# Side-chain replacements in a minibinder against a YbjN domain-containing protein

Target, a YbjN domain-containing protein from Qipengyuania: MTNFGTAILVAGASLALSGASAMAQGSETIGTFSRSDLEVALGANDTKWEAHPDNNSINVIFSNGFHANAALMACEDSDILENCYGTSILATFAPPENASPADIAEAVSAYNYRQNFGRAYVDPEGTLSVRIYIISDGGITRENYRRQIELWSMSLEKLYGYFDSAE

Starting minibinder, 88 residues: SYLDKLKKIKSKEERLKFLKEFLKKIADKFGISSINYDKYKFSDLNFVVFAQGKLHKHLKKEHPDDPEAKELSKEALDMVADIYFKSR

Backbone model:
């Protein structure tokens, strides 16, 4: 008798869920990323994208024109890109032609100080880079996933501006 | 259209140079002298996109309802996409 009233309310919610799923895809919580989840998020951000020709990543152009590479990480099955716990998006940049190593370090510091949605660095090969990592652990809504990608892409607009302030 | 002219250029370097010259024409048309295009390295599409973004922000601030400024900005983005996805 102690379980009597609770199961009935859950069953009623299941019927509403059929209509709700048509209305609420953005509010759906996911616990892992699939390739399809990433593609849906990119499409919802009005990106242009194509599969990378040589690996499982995606080449992306954001609506502001910047390009990046998006890859799923920590997958239980990396061959089919299912049950992945991370999304990594990487944009790379050539520094301005006359930028010294000190100018580059200053710009990286300014990005990391001023921007909240990614990290900038110079990789071991000397490539100026901006990355975001998004995890699915504990649940993430599709709208939150889409929004983090969007905000990160807008932060790319700022990086080269941190070289302009030198004069 | 300028996009149609771009599509006929085979060299990646010359395609990027064409986009740079297009951005300069927009800046000249609207009297914008604050962008130093010689600073921007044309071996990297994101560097060119940054210059395009500065121009777009200026046009949006100074000419917010100008349909020609909007169309030129859209055409610049279409050229970026053509260069990136058709690069060799």
């Amino acid at each position: 008798m102690t379980n009597f009233g609770t199961a009935i309310l859950v069953a009623g919610a299941s019927l509403a869920l059929s209509g709700a799923s048509a209305m609420a895809q953005g509010s759906e919580t996911i616990g892992t990323f699939s390739r399809s989840d990433l593609e849906v998020a990119l499409g919802a951000n009005d990106t242009k994208w194509e599969a990378h020709p040589d690996n499982n990543s995606i080449n992306v152009i954001f609506s502001n024109g910047f390009h990046a590479n998006a890859a799923l990480m920590a997958c239980e099955d990396s061959d089919i890109l299912e049950n992945c716990y991370g999304t990594s998006i990487l944009a790379t940049f050539a520094p301005p032609e006359n930028a010294s190593p000190a100018d580059i370090a200053e710009a990286v510091s300014a990005y990391n100080y001023r921007q909240n949605f990614g990290r900038a660095y110079v990789d071991p090969e000397g490539t100026l880079s901006v990355r975001i990592y998004i995890i699915s652990d504990g649940g993430i809504t599709r709208e939150n996933y889409r929004r983090q990608i969007e905000l990160w892409s807008m932060s790319l607009e700022k990086l080269y501006g941190y070289f302009d302030s030198a004069e | 259209s300028y996009l149609d002219k771009l599509k006929k250029i085979k060299s990646k370097e010359e395609r990027l140079k064409f986009l740079k010259e297009f951005l300069k024409k927009i800046a000249d048309k609207f009297g914008i002298s604050s962008i130093n295009y010689d600073k921007y390295k044309f071996s990297d599409l994101n560097f060119v996109v940054f210059a395009q973004g500065k121009l777009h922000k200026h046009l949006k601030k100074e000419h917010p309802d100008d349909p020609e400024a909007k169309e030129l900005s859209k055409e610049a983005l279409d050229m970026v996409a053509d260069i990136y996805f058709k690069s060799r």

The target site comprised strand residues, including N59, I61 and G65–A68, the A94–N98 loop, and a helix bearing Y160. The binder faced it with a loop and its third and fourth helices. All structures and binding outcomes reported here were computed, not measured.

Each mutant was made from the best binder so far, termed the parent sequence, and compared with it. Replacements were carried forward only where stated.

## K41D and V49F

When it came to K41D with V49F, predicted binding became much worse. Loop residue K41 had rested against target E97, and V49, in helix 3, against target G65 and F66. The mutant could not be placed reliably. Charge repulsion from aspartate and crowding from phenylalanine were both plausible, but could not be separated.

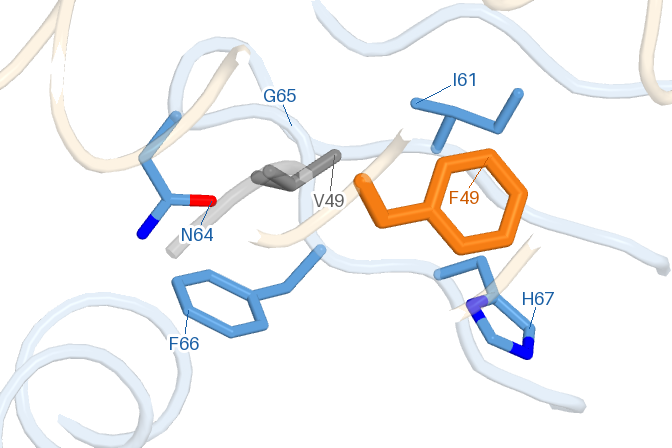
V49F beside target G65, F66 and H67, with the old side chain gray, the new one orange and target residues blue. The close-ups each come from a single predicted structure, whose polar contacts are dashed; some don't hold up in repeat predictions, and the text doesn't count them.

## F50V and V80T

Our model estimated that F50V with V80T left binding about unchanged. Valine at 50, in helix 3, still contacted target Y160, while position 80, in helix 4, still only grazed target I61 and G65. New contacts, from binder Q52 to target G65 and binder H56 to target S63 and N64, may have offset any cost.

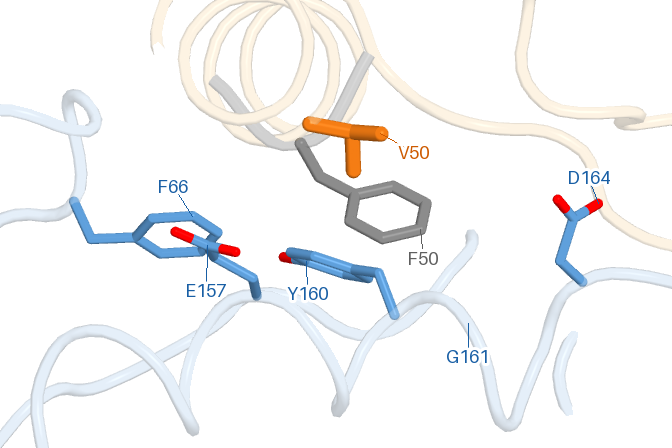
F50V near target F66, Y160 and G161.

## A81L

Following A81L, the binder was predicted to bind more weakly. The helix 4 alanine had lain at the edge of contact with target K48 and I61. Leucine gave no dependable model of the complex, perhaps because the gap was too narrow for it.

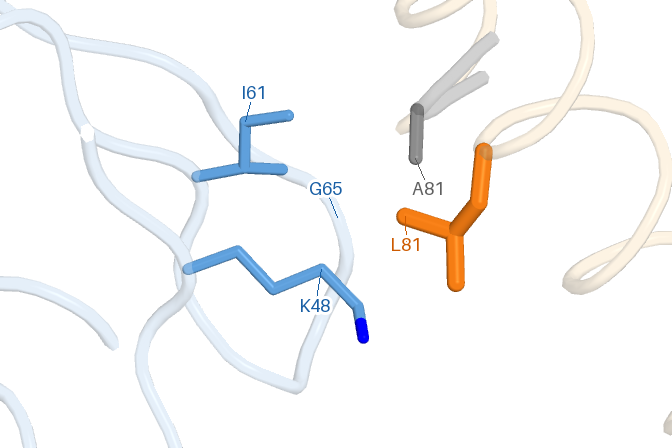
A81L near target K48, I61 and G65.

## V49Y

With V49Y in place, the parent sequence was expected to remain the better binder. Valine's contacts with target G65 and F66 gave way to an uncertain binding arrangement. Because glycine has no side chain, position 49 probably sat close to the target backbone, with little room for a ring.

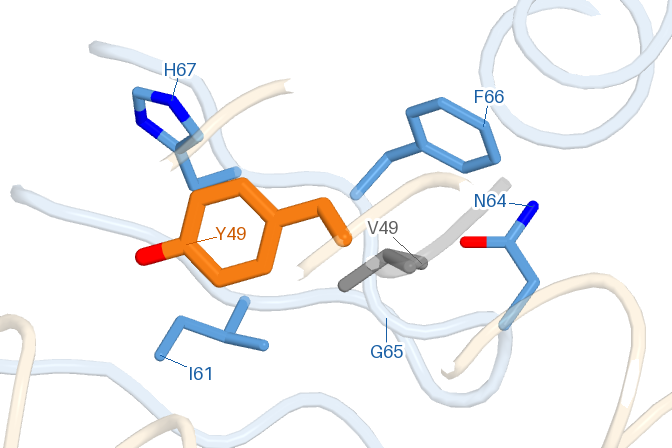
V49Y beside target G65, F66 and H67.

## L77H

For L77H, computed binding was far lower. L77, in helix 4, had only brushed target F62, S63 and G65, and the mutant had no reliable placement. Such light contacts did not explain the loss; leucine may instead have supported the binder's own packing.

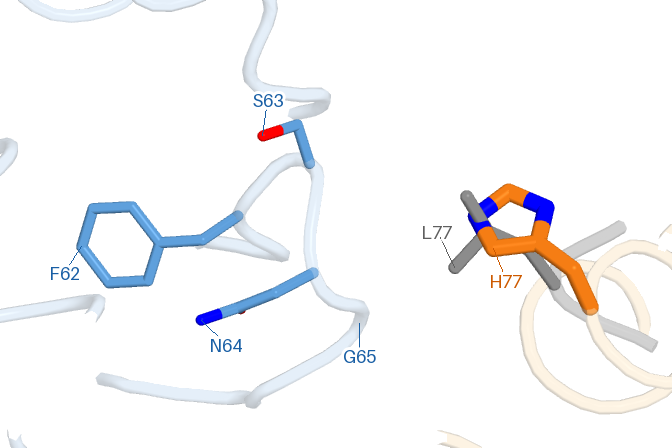
L77H near target F62, S63 and G65.

## K41Q and V49I

Versus the parent sequence, the mutant combining K41Q and V49I was predicted to be a much weaker binder. No trustworthy complex emerged. Glutamine removed the positive charge beside target E97, and isoleucine added a carbon against target G65 and F66, but neither could be blamed individually.

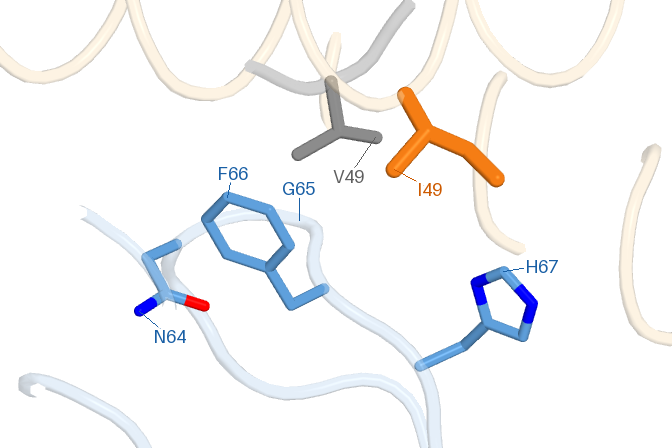
V49I beside target G65, F66 and H67.

## K39R

When it came to K39R, modelled binding worsened. The loop lysine had made only marginal contact with target E97 and D164. Arginine preserved the charge that should suit these acidic residues, yet the mutant's position was uncertain, a result the contacts left unexplained.

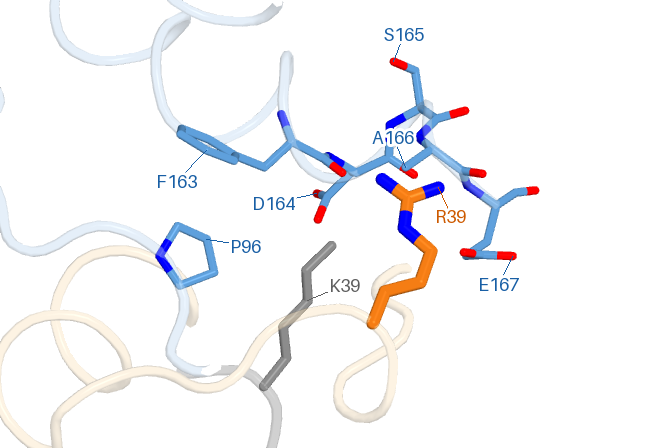
K39R laid onto the earlier design's pose, near target P96, F163 and D164.

## L77N

Our model estimated that L77N greatly diminished binding. Leucine's slight contact with target F62, S63 and G65 was again succeeded by an unresolved complex. Asparagine and histidine differ in size but are both polar, suggesting that the position needed hydrophobic character.

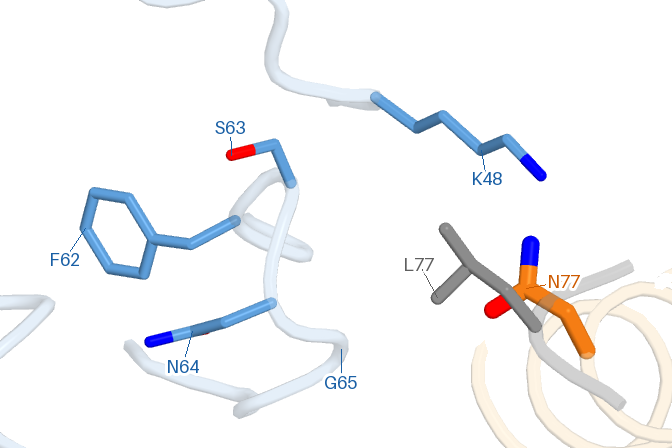
L77N near target F62, S63 and G65.

## H56R and D82E

Following H56R and D82E, the binder was predicted to bind more strongly. Neither position had contacted the target steadily, and E82, in helix 4, still did not. R56, in helix 3, formed a hydrogen bond to the backbone of target N64, and binder Y84 gained one to target N59. Arginine's reach offered a likely explanation, although this pairing did not isolate it. Both replacements entered the parent sequence.

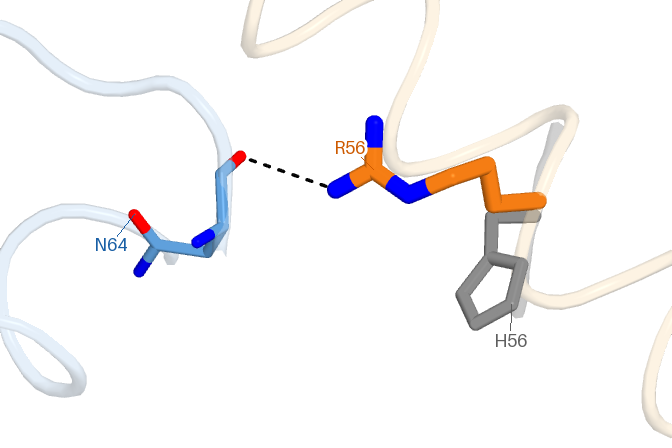
H56R beside target N64.

## V49S

With V49S in place, the parent sequence was expected to stay the stronger binder. Serine kept the contacts with target G65 and F66 and added a hydrogen bond to the G65 backbone, which apparently did not repay the loss of nonpolar surface. Alongside the tyrosine result, this suggested a snug fit for valine.

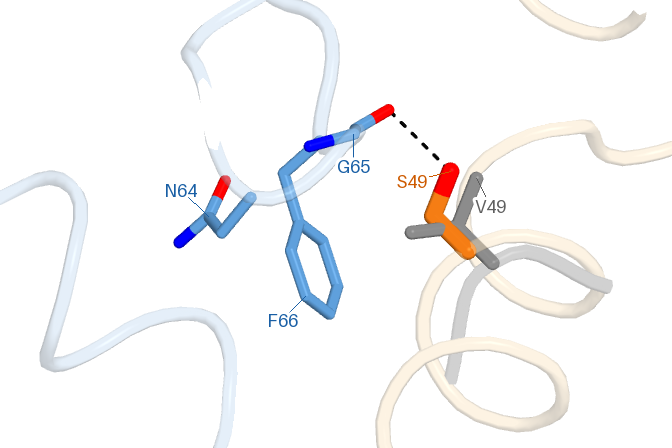
V49S beside target N64, G65 and F66.

## R56Q

For R56Q, predicted binding was lower. Arginine's hydrogen bond to the target N64 backbone disappeared, as did the bond between binder Y84 and target N59. The shorter, neutral glutamine made no lasting target contact. Since E82 was still present, this supported a contribution from arginine itself.

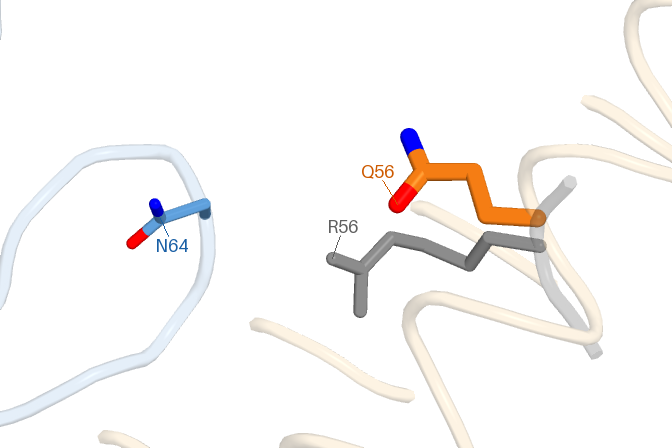
R56Q beside target N64.

## F50V

Versus the parent sequence, the mutant with F50V alone was probably the weaker binder, by prediction. Phenylalanine had covered target Y160 and G161; valine reached only Y160. Binder R56 switched its hydrogen bond from the target N64 backbone to that of S63. Binder K57 gained a salt bridge to target E157, and binder A81 a contact with target K48, apparently without compensating. The earlier neutral result had involved V80T and a different parent, so the ring's value may have depended on context.

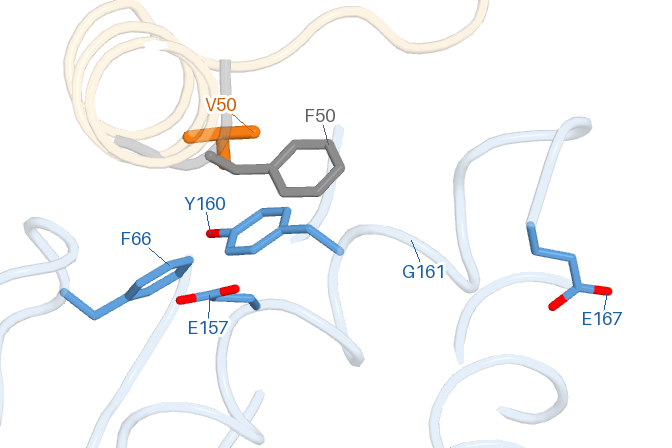
F50V near target E157, Y160 and G161.

## F47V

When it came to F47V, predicted binding became much better. In helix 3, phenylalanine had contacted target P96 and Y160. Valine kept only Y160, against which binder Y40 now also packed. Removing the ring may have let the binder loop settle closer, though the contacts alone hardly accounted for so large a gain. V47 was carried forward.

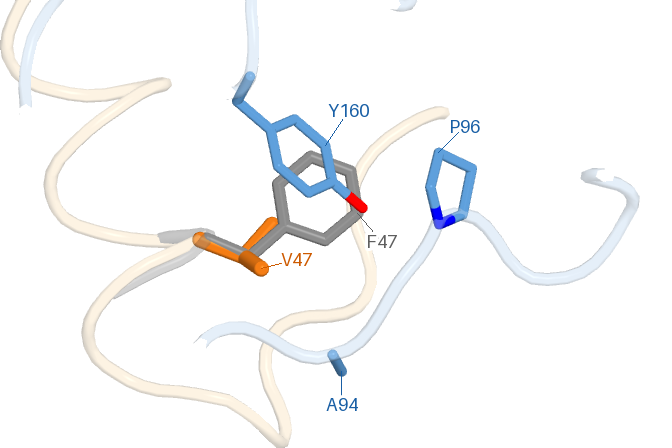
F47V near target A94, P96 and Y160.

## Y84S

Our model estimated that Y84S diminished binding. The helix 4 tyrosine had lain across target N59, I61 and H67 and hydrogen-bonded to N59; serine made only a hydrogen bond to H67. Binder F85 lost contact with target W49, and salt bridges from binder K39 and D78 to target D164 and K48, respectively, disappeared. New contacts from binder residues 39–41 seemingly could not replace the ring's broad coverage of the strands.

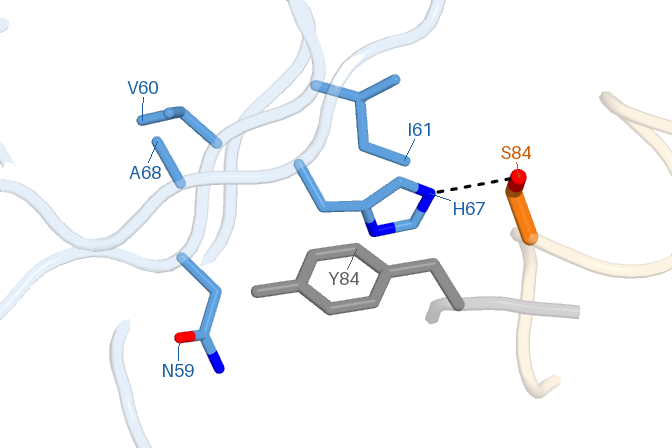
Y84S beside target N59, I61 and H67.

## N46I

Following N46I, the binder was predicted to bind far more weakly. The helix 3 asparagine had nestled against target F66, H67 and F93 and hydrogen-bonded to the backbones of H67 and T92. Isoleucine's side chain cannot form such bonds, and the complex became uncertain, suggesting that the amide had anchored the interface.

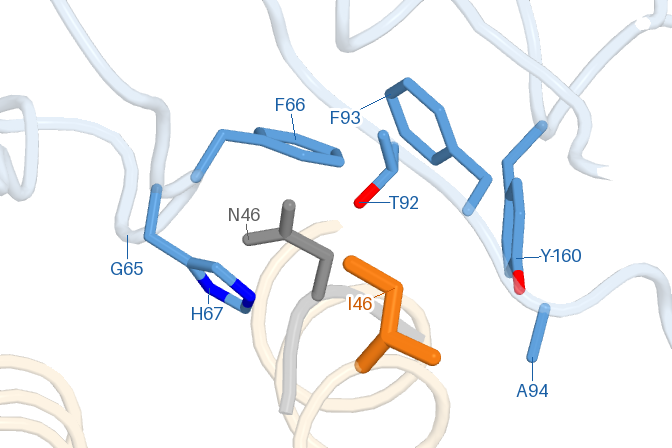
N46I among target F66, H67, T92 and F93.

## K41N

With K41N in place, the mutant was expected to outperform the parent sequence. Lysine had by then formed a salt bridge with target E97. Asparagine instead contacted target A94 and hydrogen-bonded to the P95 backbone, while its own backbone bonded to target Y160.

Binder K39 exchanged its salt bridge to target D164 for contacts with P96 and F163, including a hydrogen bond to the F163 backbone. Binder D44 lost its bond to the target A94 backbone. A close-fitting loop thus appeared more valuable than the two salt bridges, and N41 was retained.

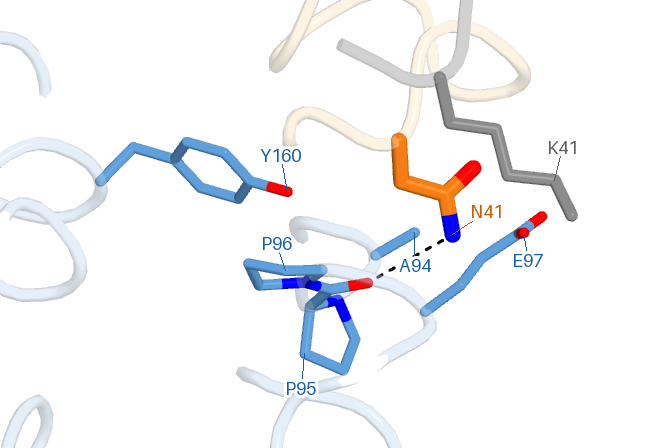
K41N near target A94, P95, E97 and Y160.

## D44Q

For D44Q, computed binding was much lower. The loop aspartate had sat against target F93 and A94, whereas the mutant could not be positioned with confidence. Glutamine is longer and uncharged, so it may have fitted poorly or disturbed the turn into helix 3.

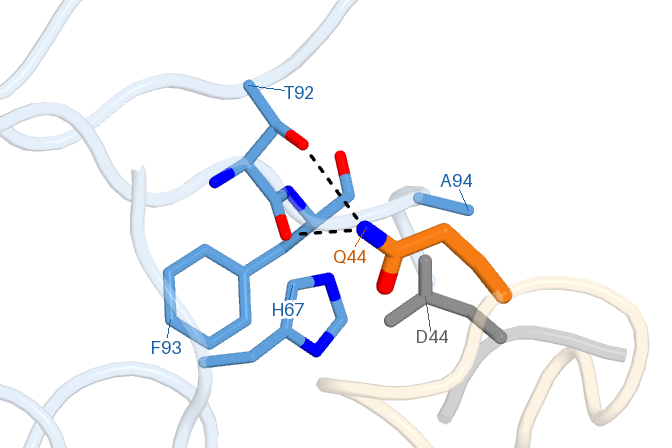
D44Q near target T92, F93 and A94.

## Y40L

Versus the parent sequence, the Y40L mutant was predicted to be the weaker binder. The loop tyrosine had contacted target Y160 and D164 and hydrogen-bonded to D164. Leucine, lacking a hydroxyl, touched target Y160 and A166 without that bond. Binder D44 regained its bond to the target A94 backbone, but binder K39 lost hold of target P96 and F163, suggesting that tyrosine had helped position the loop.

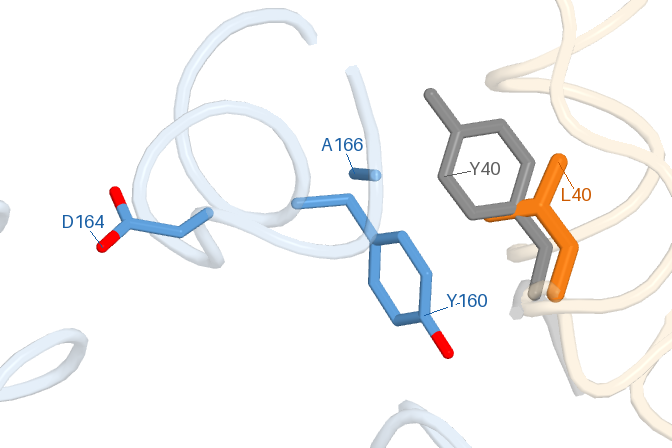
Y40L near target Y160, D164 and A166.

## The resulting design and the target's preferences

The best design carried K41N, F47V, H56R and D82E. It had a confidently modelled interface and was predicted to bind far better than the starting minibinder.

Final sequence: SYLDKLKKIKSKEERLKFLKEFLKKIADKFGISSINYDKYNFSDLNVVVFAQGKLRKHLKKEHPDDPEAKELSKEALDMVAEIYFKSR

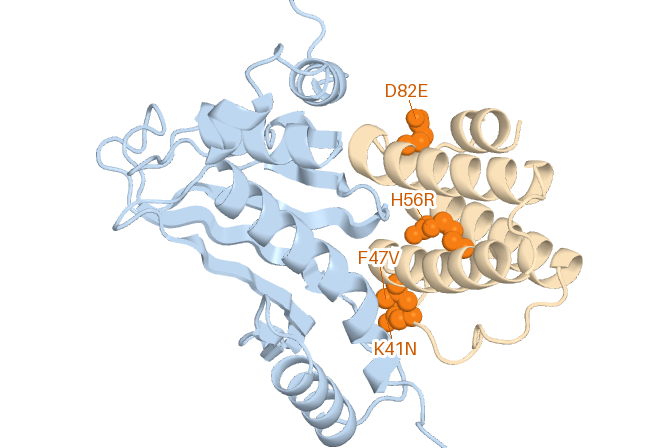
The final complex, with the target pale blue, the binder pale orange and side chains differing from the start as orange spheres.

At the centre of the interface, the predictions favored compact binder side chains: D44 against target F93 and A94, N46 bonding to the backbones of target H67 and T92, and V49 against target G65 and F66. Near target Y160, they favored a small hydrophobic residue at 47 but, in the later parent, an aromatic ring at 50.

Around this centre, they favored tyrosine at 84 across the target strands, tyrosine at 40 bonding to target D164, asparagine at 41 against the target loop, and arginine at 56 reaching the target N64 backbone. Binder L45 and F85 also made contacts but were never varied, and the value of E82 remained unknown.

The predictions argued against polar residues at 77, leucine at 81, arginine at 39, glutamine at 44 or 56, isoleucine at 46, and either tyrosine or serine at 49. Overall, they favored close fit and well-placed hydrogen bonds, often to the target backbone, over simply adding bulk or salt bridges.